Side-chain swaps in a minibinder against a PepSY domain-containing protein

Our target is a PepSY domain-containing protein, or possibly just one domain of it. Its sequence is: MSPGIGLMKRRLEKEKDAIALAVSGIAKKYNAVPDTIETLETKYHEDAGDWYVALGWDEKKAIIKMDSVQGTITEIKEI

The site lies mostly on strands, where hydrophobic side chains sit among lysines and glutamates. We start from a 77-residue minibinder with this sequence: NPQKTIKPSEKDWRKMEKKAREIVKKSKGSPKVATKYLDEYFRKNVHNDDEMFLAILLRILVKEYVREYNAAKALAQ

Structure prediction before any mutation:
């Protein structure tokens, strides 16, 4: 269990799980080809149980915030 | 909306660009030194989601500007 959110089991335990969800979300929202999506940064915020993944594609970049317990994208911020 | 899409404001973008340029200048293009400044920035300045988004933007910009700085230096010689 994640120490940041007590005994709750996380659907996004590993960085690779967060990256896969983020890539899927960007591909779907922007009609981007998954193979063209580059991972720029990953960060896990333990206290909140949130993943942040920064992706780049087609000269665009975004930071994707995800709830690690629910395994859901909660915010996308284009940069 | 649980899946909201937003862009950073122009003011926030310009602020992070300025900070990134300052970090790269102080680090003299060293990735190691730039990373130390970024780690310090995260520790001192990140207390909520909005600040986390800006700090991650800052890190992305620093990485890009370190490359730019070193490429310009290589071309000068």
């Amino acid at each position: 269990m994640s120490p940041g959110i007590g005994l709750m089991k996380r659907r996004l335990e590993k960085e690779k799980d967060a990256i896969a969800l983020a890539v899927s979300g960007i591909a779907k929202k922007y009609n981007a080809v998954p193979d063209t999506i580059e991972t720029l940064e990953t960060k896990y915020h333990e206290d909140a149980g949130d993943w942040y993944v920064a992706l780049g594609w087609d000269e665009k970049k975004a930071i994707i915030k995800m709830d690690s317990v629910q395994g859901t994208i909660t915010e996308i911020k284009e940069i | 909306n649980p899946q909201k899409t937003i862009k950073p404001s122009e003011k926030d973008w310009r602020k992070m660009e300025k900070k990134a340029r300052e970090i790269v200048k102080k680090s003299k293009g060293s990735p190691k030194v730039a990373t130390k400044y970024l780690d310090e920035y995260f520790r001192k300045n990140v207390h909520n989601d909005d600040e986390m988004f800006l700090a991650i933007l800052l890190r992305i910009l620093v990485k890009e500007y370190v490359r730019e700085y070193n490429a310009a230096k290589a071309l000068a010689q």

The binder's short strand pairs with the backbone of target Ile76 and Glu78, while its third helix lies across target Tyr52, Ile63 and their charged neighbours. Every structure and outcome here is a model's prediction, not a laboratory measurement.

We begin with three swaps in the binder: glutamate in place of Ile6, aspartate in place of Ser30 and lysine in place of Phe53. The variant ranks about level with the start, which remains our incumbent, the best design so far. On the strand, Glu6 keeps the backbone hydrogen bond to target Glu78 but loses the one to Ile76, along with the packing on Lys77. Position 30, in a loop, has no stable contact either way. On the third helix, Lys53 trades the ring's broad packing for a salt bridge to target Glu75. Gains and losses may cancel, but we cannot separate them.

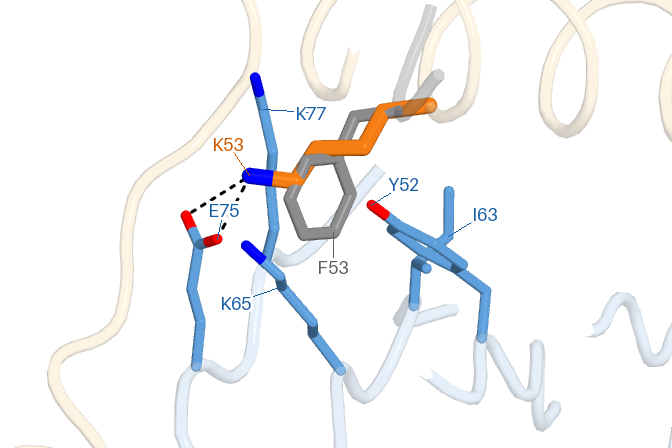
Lysine (orange) in place of binder Phe53 (gray), with target Tyr52, Ile63, Lys65, Glu75 and Lys77 in blue. The close-ups each come from a single predicted structure, whose polar contacts are dashed; the description keeps to bonds found in a majority of the models.

Now take threonine in place of Asp49, threonine in place of Ile56 and aspartate in place of Leu57, all on the third helix. This variant ranks far lower, and the binder can no longer be placed reliably. In the incumbent, Asp49 forms a salt bridge with target Lys65 and a hydrogen bond with Tyr52, Ile56 rests on target Tyr52 and Ile63, and Leu57 meets target Ile79. Making a hydrophobic face polar while removing a salt bridge is a plausible cause, though no single swap can be blamed.

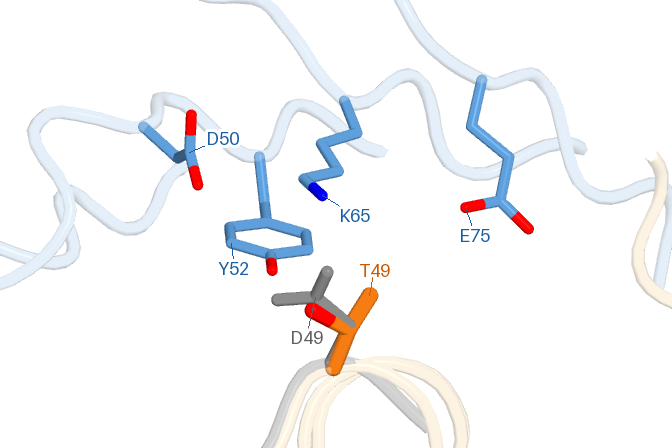
Threonine in place of binder Asp49, laid onto the incumbent's pose, with target Asp50, Tyr52, Lys65 and Glu75.

Leucine in place of Phe53, on its own, is predicted to diminish binding. The phenylalanine touches target Tyr52, Ile63, Lys65, Glu75 and Lys77, whereas leucine leaves the pose uncertain. Perhaps it covers that surface less well and offers no charge pairing in return. Remember, though, that lysine was tolerated here alongside other swaps, so we cannot call the ring indispensable.

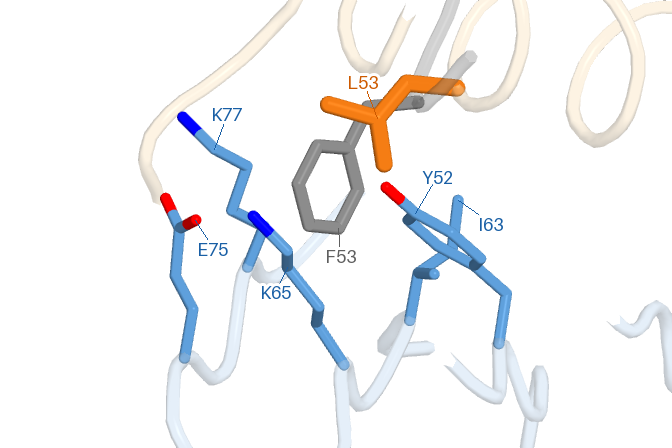
Leucine in place of binder Phe53, with target Tyr52, Ile63, Lys65, Glu75 and Lys77.

Next door, with leucine in place of Met52, the modelled interface deteriorates. Methionine lies against target Lys43, His45 and Tyr52, and the variant gives no dependable arrangement to compare. A flexible, unbranched chain may fit among those residues more easily than a branched one.

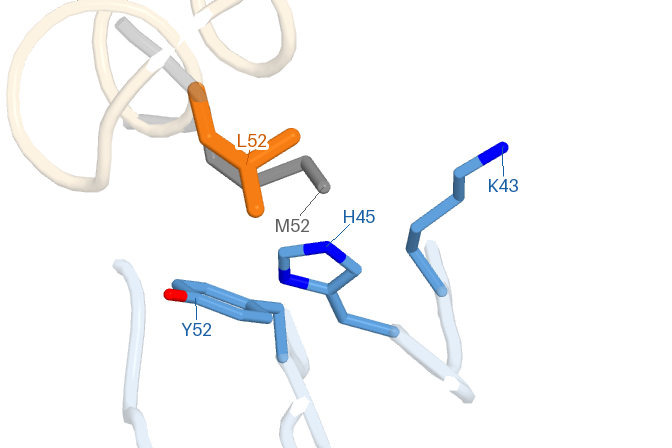
Leucine in place of binder Met52, with target Lys43, His45 and Tyr52.

At the binder's amino terminus, serine in place of Asn1 leaves the ranking essentially unchanged. Neither residue holds on to the target. A hydrogen bond from binder Gln3 to the backbone of target Ile73 disappears, at no apparent cost.

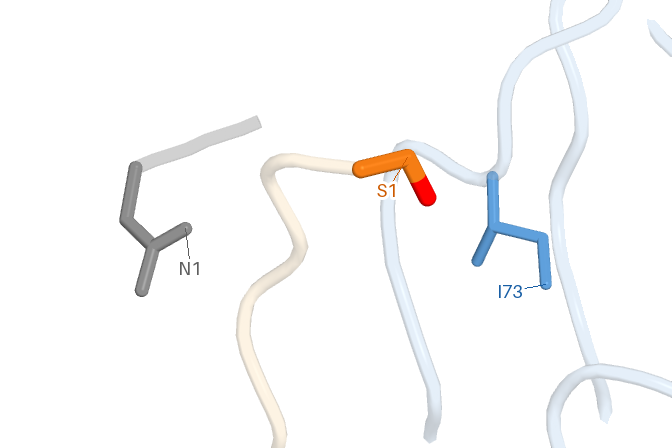
Serine in place of binder Asn1, with the old binder laid onto the new pose and target Ile73 drawn.

Back on the third helix, aspartate in place of Glu64 has a neutral predicted effect. The shorter acid still forms the salt bridge to target Lys61, which suggests that either length will serve.

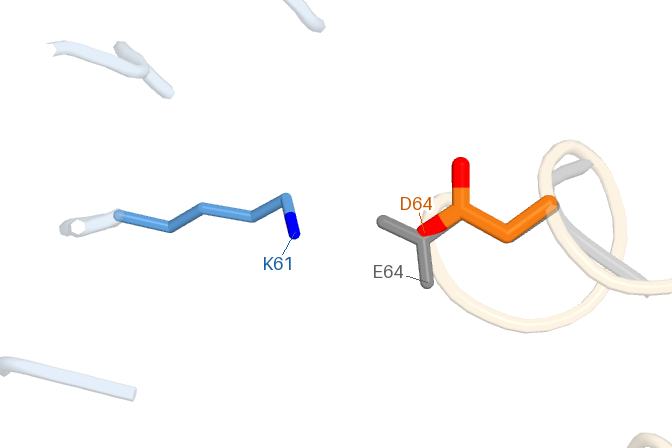
Aspartate in place of binder Glu64, with target Lys61.

What about valine in place of Ile56? Predicted affinity holds steady. Valine keeps the contact with target Ile63 and exchanges Tyr52 for Lys43, while binder Ile60 settles against target Ala54. This part of the helix seems able to accommodate a slightly smaller hydrophobic side chain.

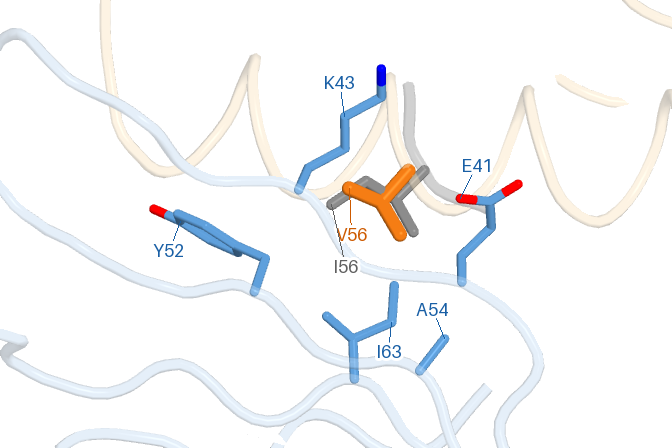
Valine in place of binder Ile56, with target Glu41, Lys43, Tyr52, Ala54 and Ile63.

Serine in place of Pro2, in the opening loop, ranks about the same as the incumbent. Proline only grazes target Ile73, Thr74 and Glu75, and serine grazes the first two, so there is probably little at stake.

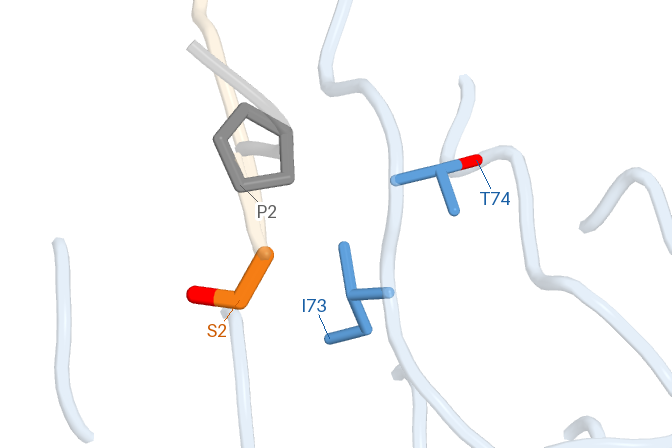
Serine in place of binder Pro2, with target Ile73 and Thr74.

On the strand, asparagine in place of Thr5 makes no appreciable difference to predicted binding. Threonine hydrogen-bonds to target Lys29 and leans on both Lys29 and Glu78, while asparagine merely brushes that area. The contacts do not explain why this loss is tolerated.

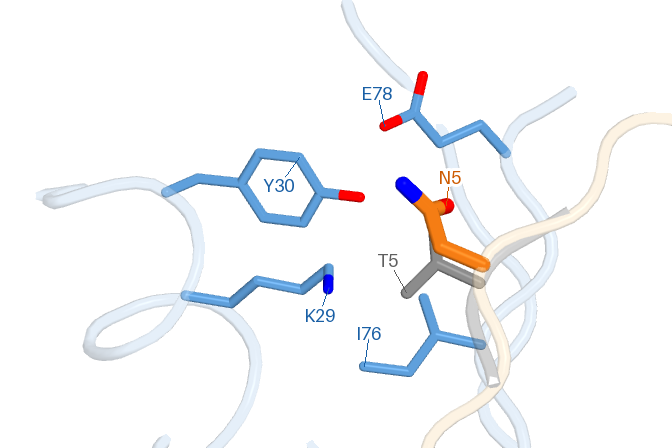
Asparagine in place of binder Thr5, with target Lys29, Tyr30, Ile76 and Glu78.

With tyrosine in place of Ile6, the ranking again stays level. Side-chain packing against target Lys77 goes, but the backbone hydrogen bonds to Ile76 and Glu78 remain. Strands pair through their main chains, which may help this position accept quite different side chains. Our incumbent is still the starting design.

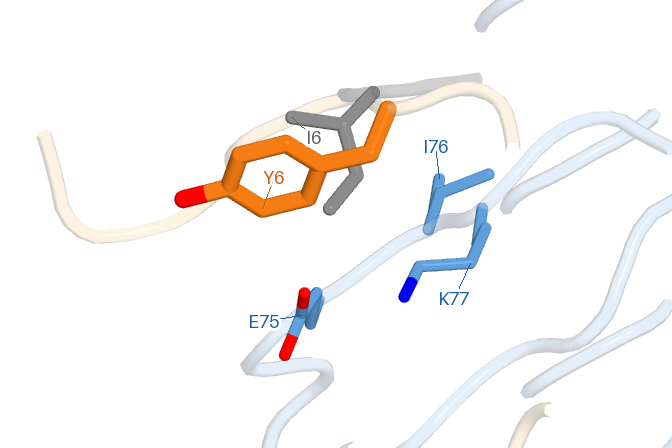
Tyrosine in place of binder Ile6, with target Glu75, Ile76 and Lys77.

Just past the strand, we have isoleucine in place of Pro8. Predicted affinity rises sharply, and this variant becomes the incumbent. Proline rests against target Ile79. Isoleucine keeps that contact, takes over the packing on target Lys77 from binder Ile6, and adds a backbone hydrogen bond with target Glu78. Proline has no amide hydrogen to donate, so replacing it probably lets the strand pairing run further, and isoleucine's branched side chain suits an extended backbone.

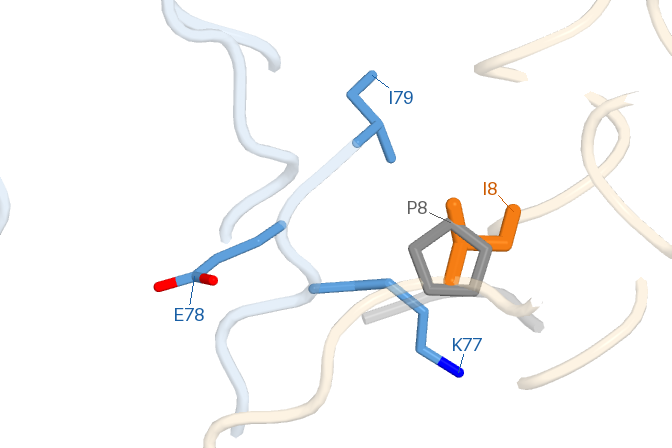
Isoleucine in place of binder Pro8, with target Lys77, Glu78 and Ile79.

With Ile8 carried forward, consider leucine in place of Ile60 on the third helix. The predicted effect is negative. In the incumbent, Ile60 only skims target Glu41, Ala54, Lys61 and Ile79. Leucine sits more firmly against target Leu40, Glu41 and Ala54, while binder Ile8 loses touch with target Ile79. Leucine's shape may shift how the binder sits. Notice that more local contact need not mean a better design.

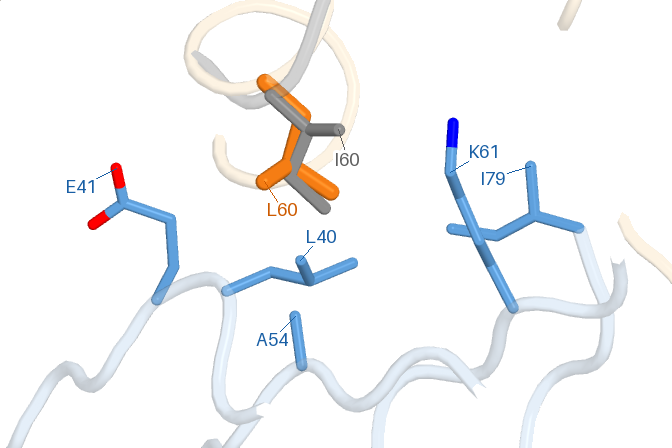
Leucine in place of binder Ile60, with target Leu40, Glu41, Ala54, Lys61 and Ile79.

The next variant combines arginine in place of Lys7, leucine in place of Ile60 and leucine in place of Lys63. The modelled interface deteriorates greatly. On the strand, Arg7 gains a salt bridge to target Glu78 and a hydrogen bond to the backbone of Ile79, and binder Leu60 behaves as before. On the helix, Leu63 gives up the salt bridge to target Glu41. The drop is larger than with Leu60 alone, so that lost charge pair is a reasonable suspect, although neither added swap is tested by itself.

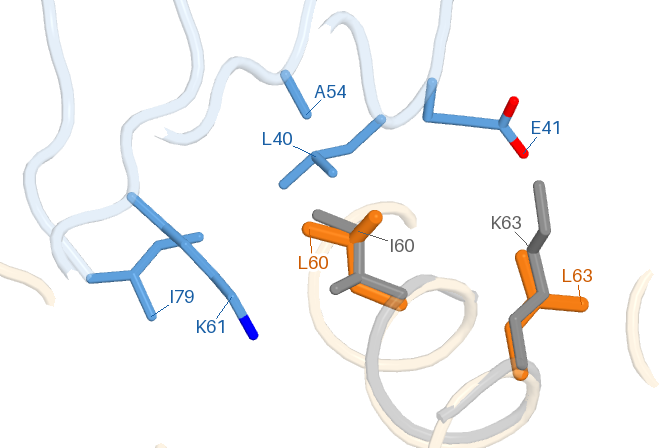
Leucines in place of binder Ile60 and Lys63, with target Leu40, Glu41, Ala54, Lys61 and Ile79.

Another combination puts valine in place of Gln3, glutamate in place of Ile6 and valine in place of Ile60. It is predicted to boost binding, and all three swaps join Ile8 in the incumbent. In the opening loop, Val3 extends the packing from target Ile73 to Glu75 and Ile76. Binder Glu6 keeps the strand pairing and forms a salt bridge with target Lys77, despite the like charge of Glu75 nearby. Binder Val60 rests on target Leu40 and Glu41. Any of these could contribute, so the credit belongs to the set.

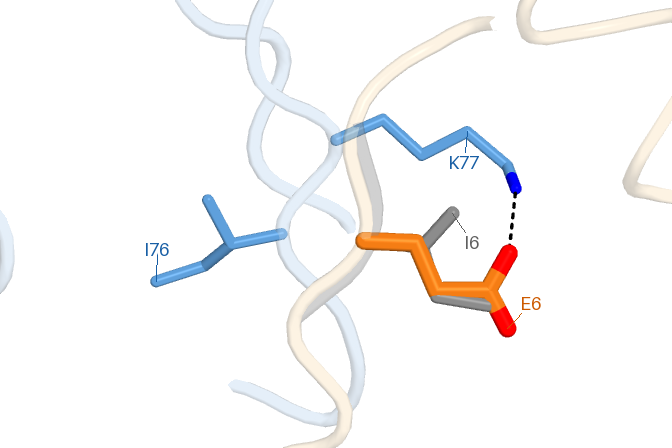
Glutamate in place of binder Ile6, with target Ile76 and Lys77.

On the second helix, glutamate in place of Thr35 ranks alongside the incumbent and is not kept. Neither side chain makes lasting contact with the target. Binder Arg59 loses a hydrogen bond to the backbone of target Thr42 but also escapes the like charge of Lys43, and these changes may offset each other.

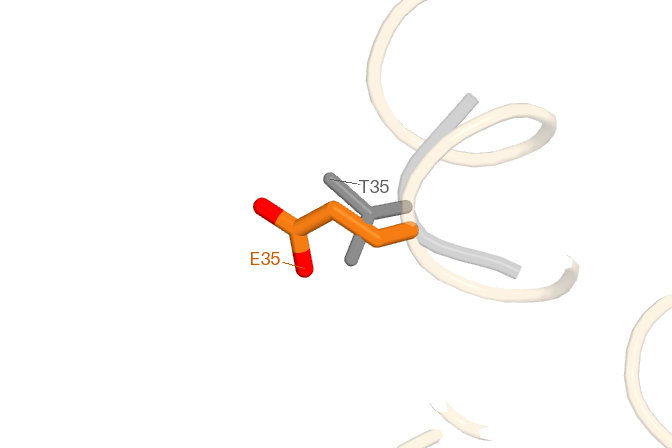
Glutamate in place of binder Thr35, with no target residue near enough to draw.

On the third helix, tyrosine in place of Ala55 ranks higher and becomes the incumbent. Alanine has no regular contact, and tyrosine only just reaches target Lys43. Around it, binder Arg59 now lies against that lysine, and binder Lys63 hydrogen-bonds to the backbone of target Leu40. Meanwhile, binder Ile8 and Phe42 lose their packing on target Ile79 and Lys43 respectively, and binder Asp49 loses its hydrogen bond to target Tyr52. The ring may act by repositioning its neighbours, but such mixed changes leave the cause unclear.

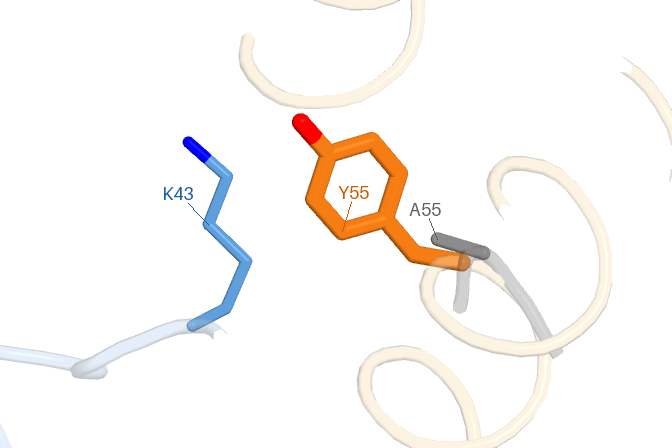
Tyrosine in place of binder Ala55, with target Lys43.

That variant is the best overall. It carries Val3, Glu6, Ile8, Tyr55 and Val60, ranks far higher than the start, and has a confidently predicted interface. Its sequence is: NPVKTEKISEKDWRKMEKKAREIVKKSKGSPKVATKYLDEYFRKNVHNDDEMFLYILLRVLVKEYVREYNAAKALAQ

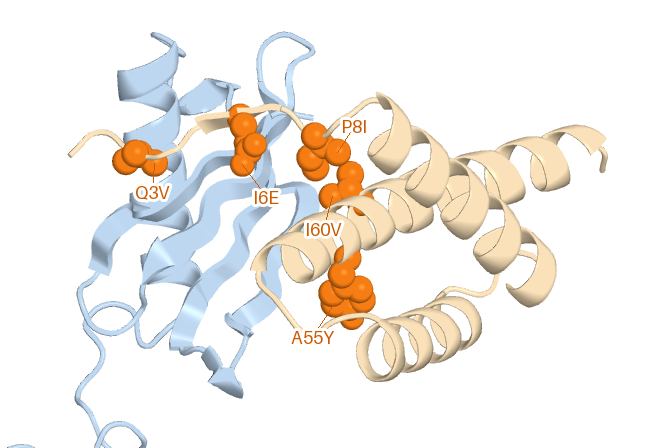
The whole final complex, with the target pale blue, the binder pale orange and the side chains that differ from the start as orange spheres.

So what does this target want from a binder? The predictions favor a strand paired with target Ile76 and Glu78, followed at binder position 8 by a residue such as isoleucine that offers both a backbone amide hydrogen and hydrophobic packing. Position 6 is permissive, and glutamate there does well in company with valines at 3 and 60.

On the third helix, they favor a hydrophobic face of Met52, Phe53, isoleucine or valine at 56, and Leu57, covering target Tyr52, Ile63 and Ile79, with binder Tyr55 at the margin. Around that face belong complementary charges: acids at binder positions 49 and 64 for target Lys65 and Lys61, and bases at 59 and 63 for target Glu41. The predictions argue against proline at 8, against leucine at 52, 53 or 60, and against combinations that make the hydrophobic face polar or strip salt bridges from its rim.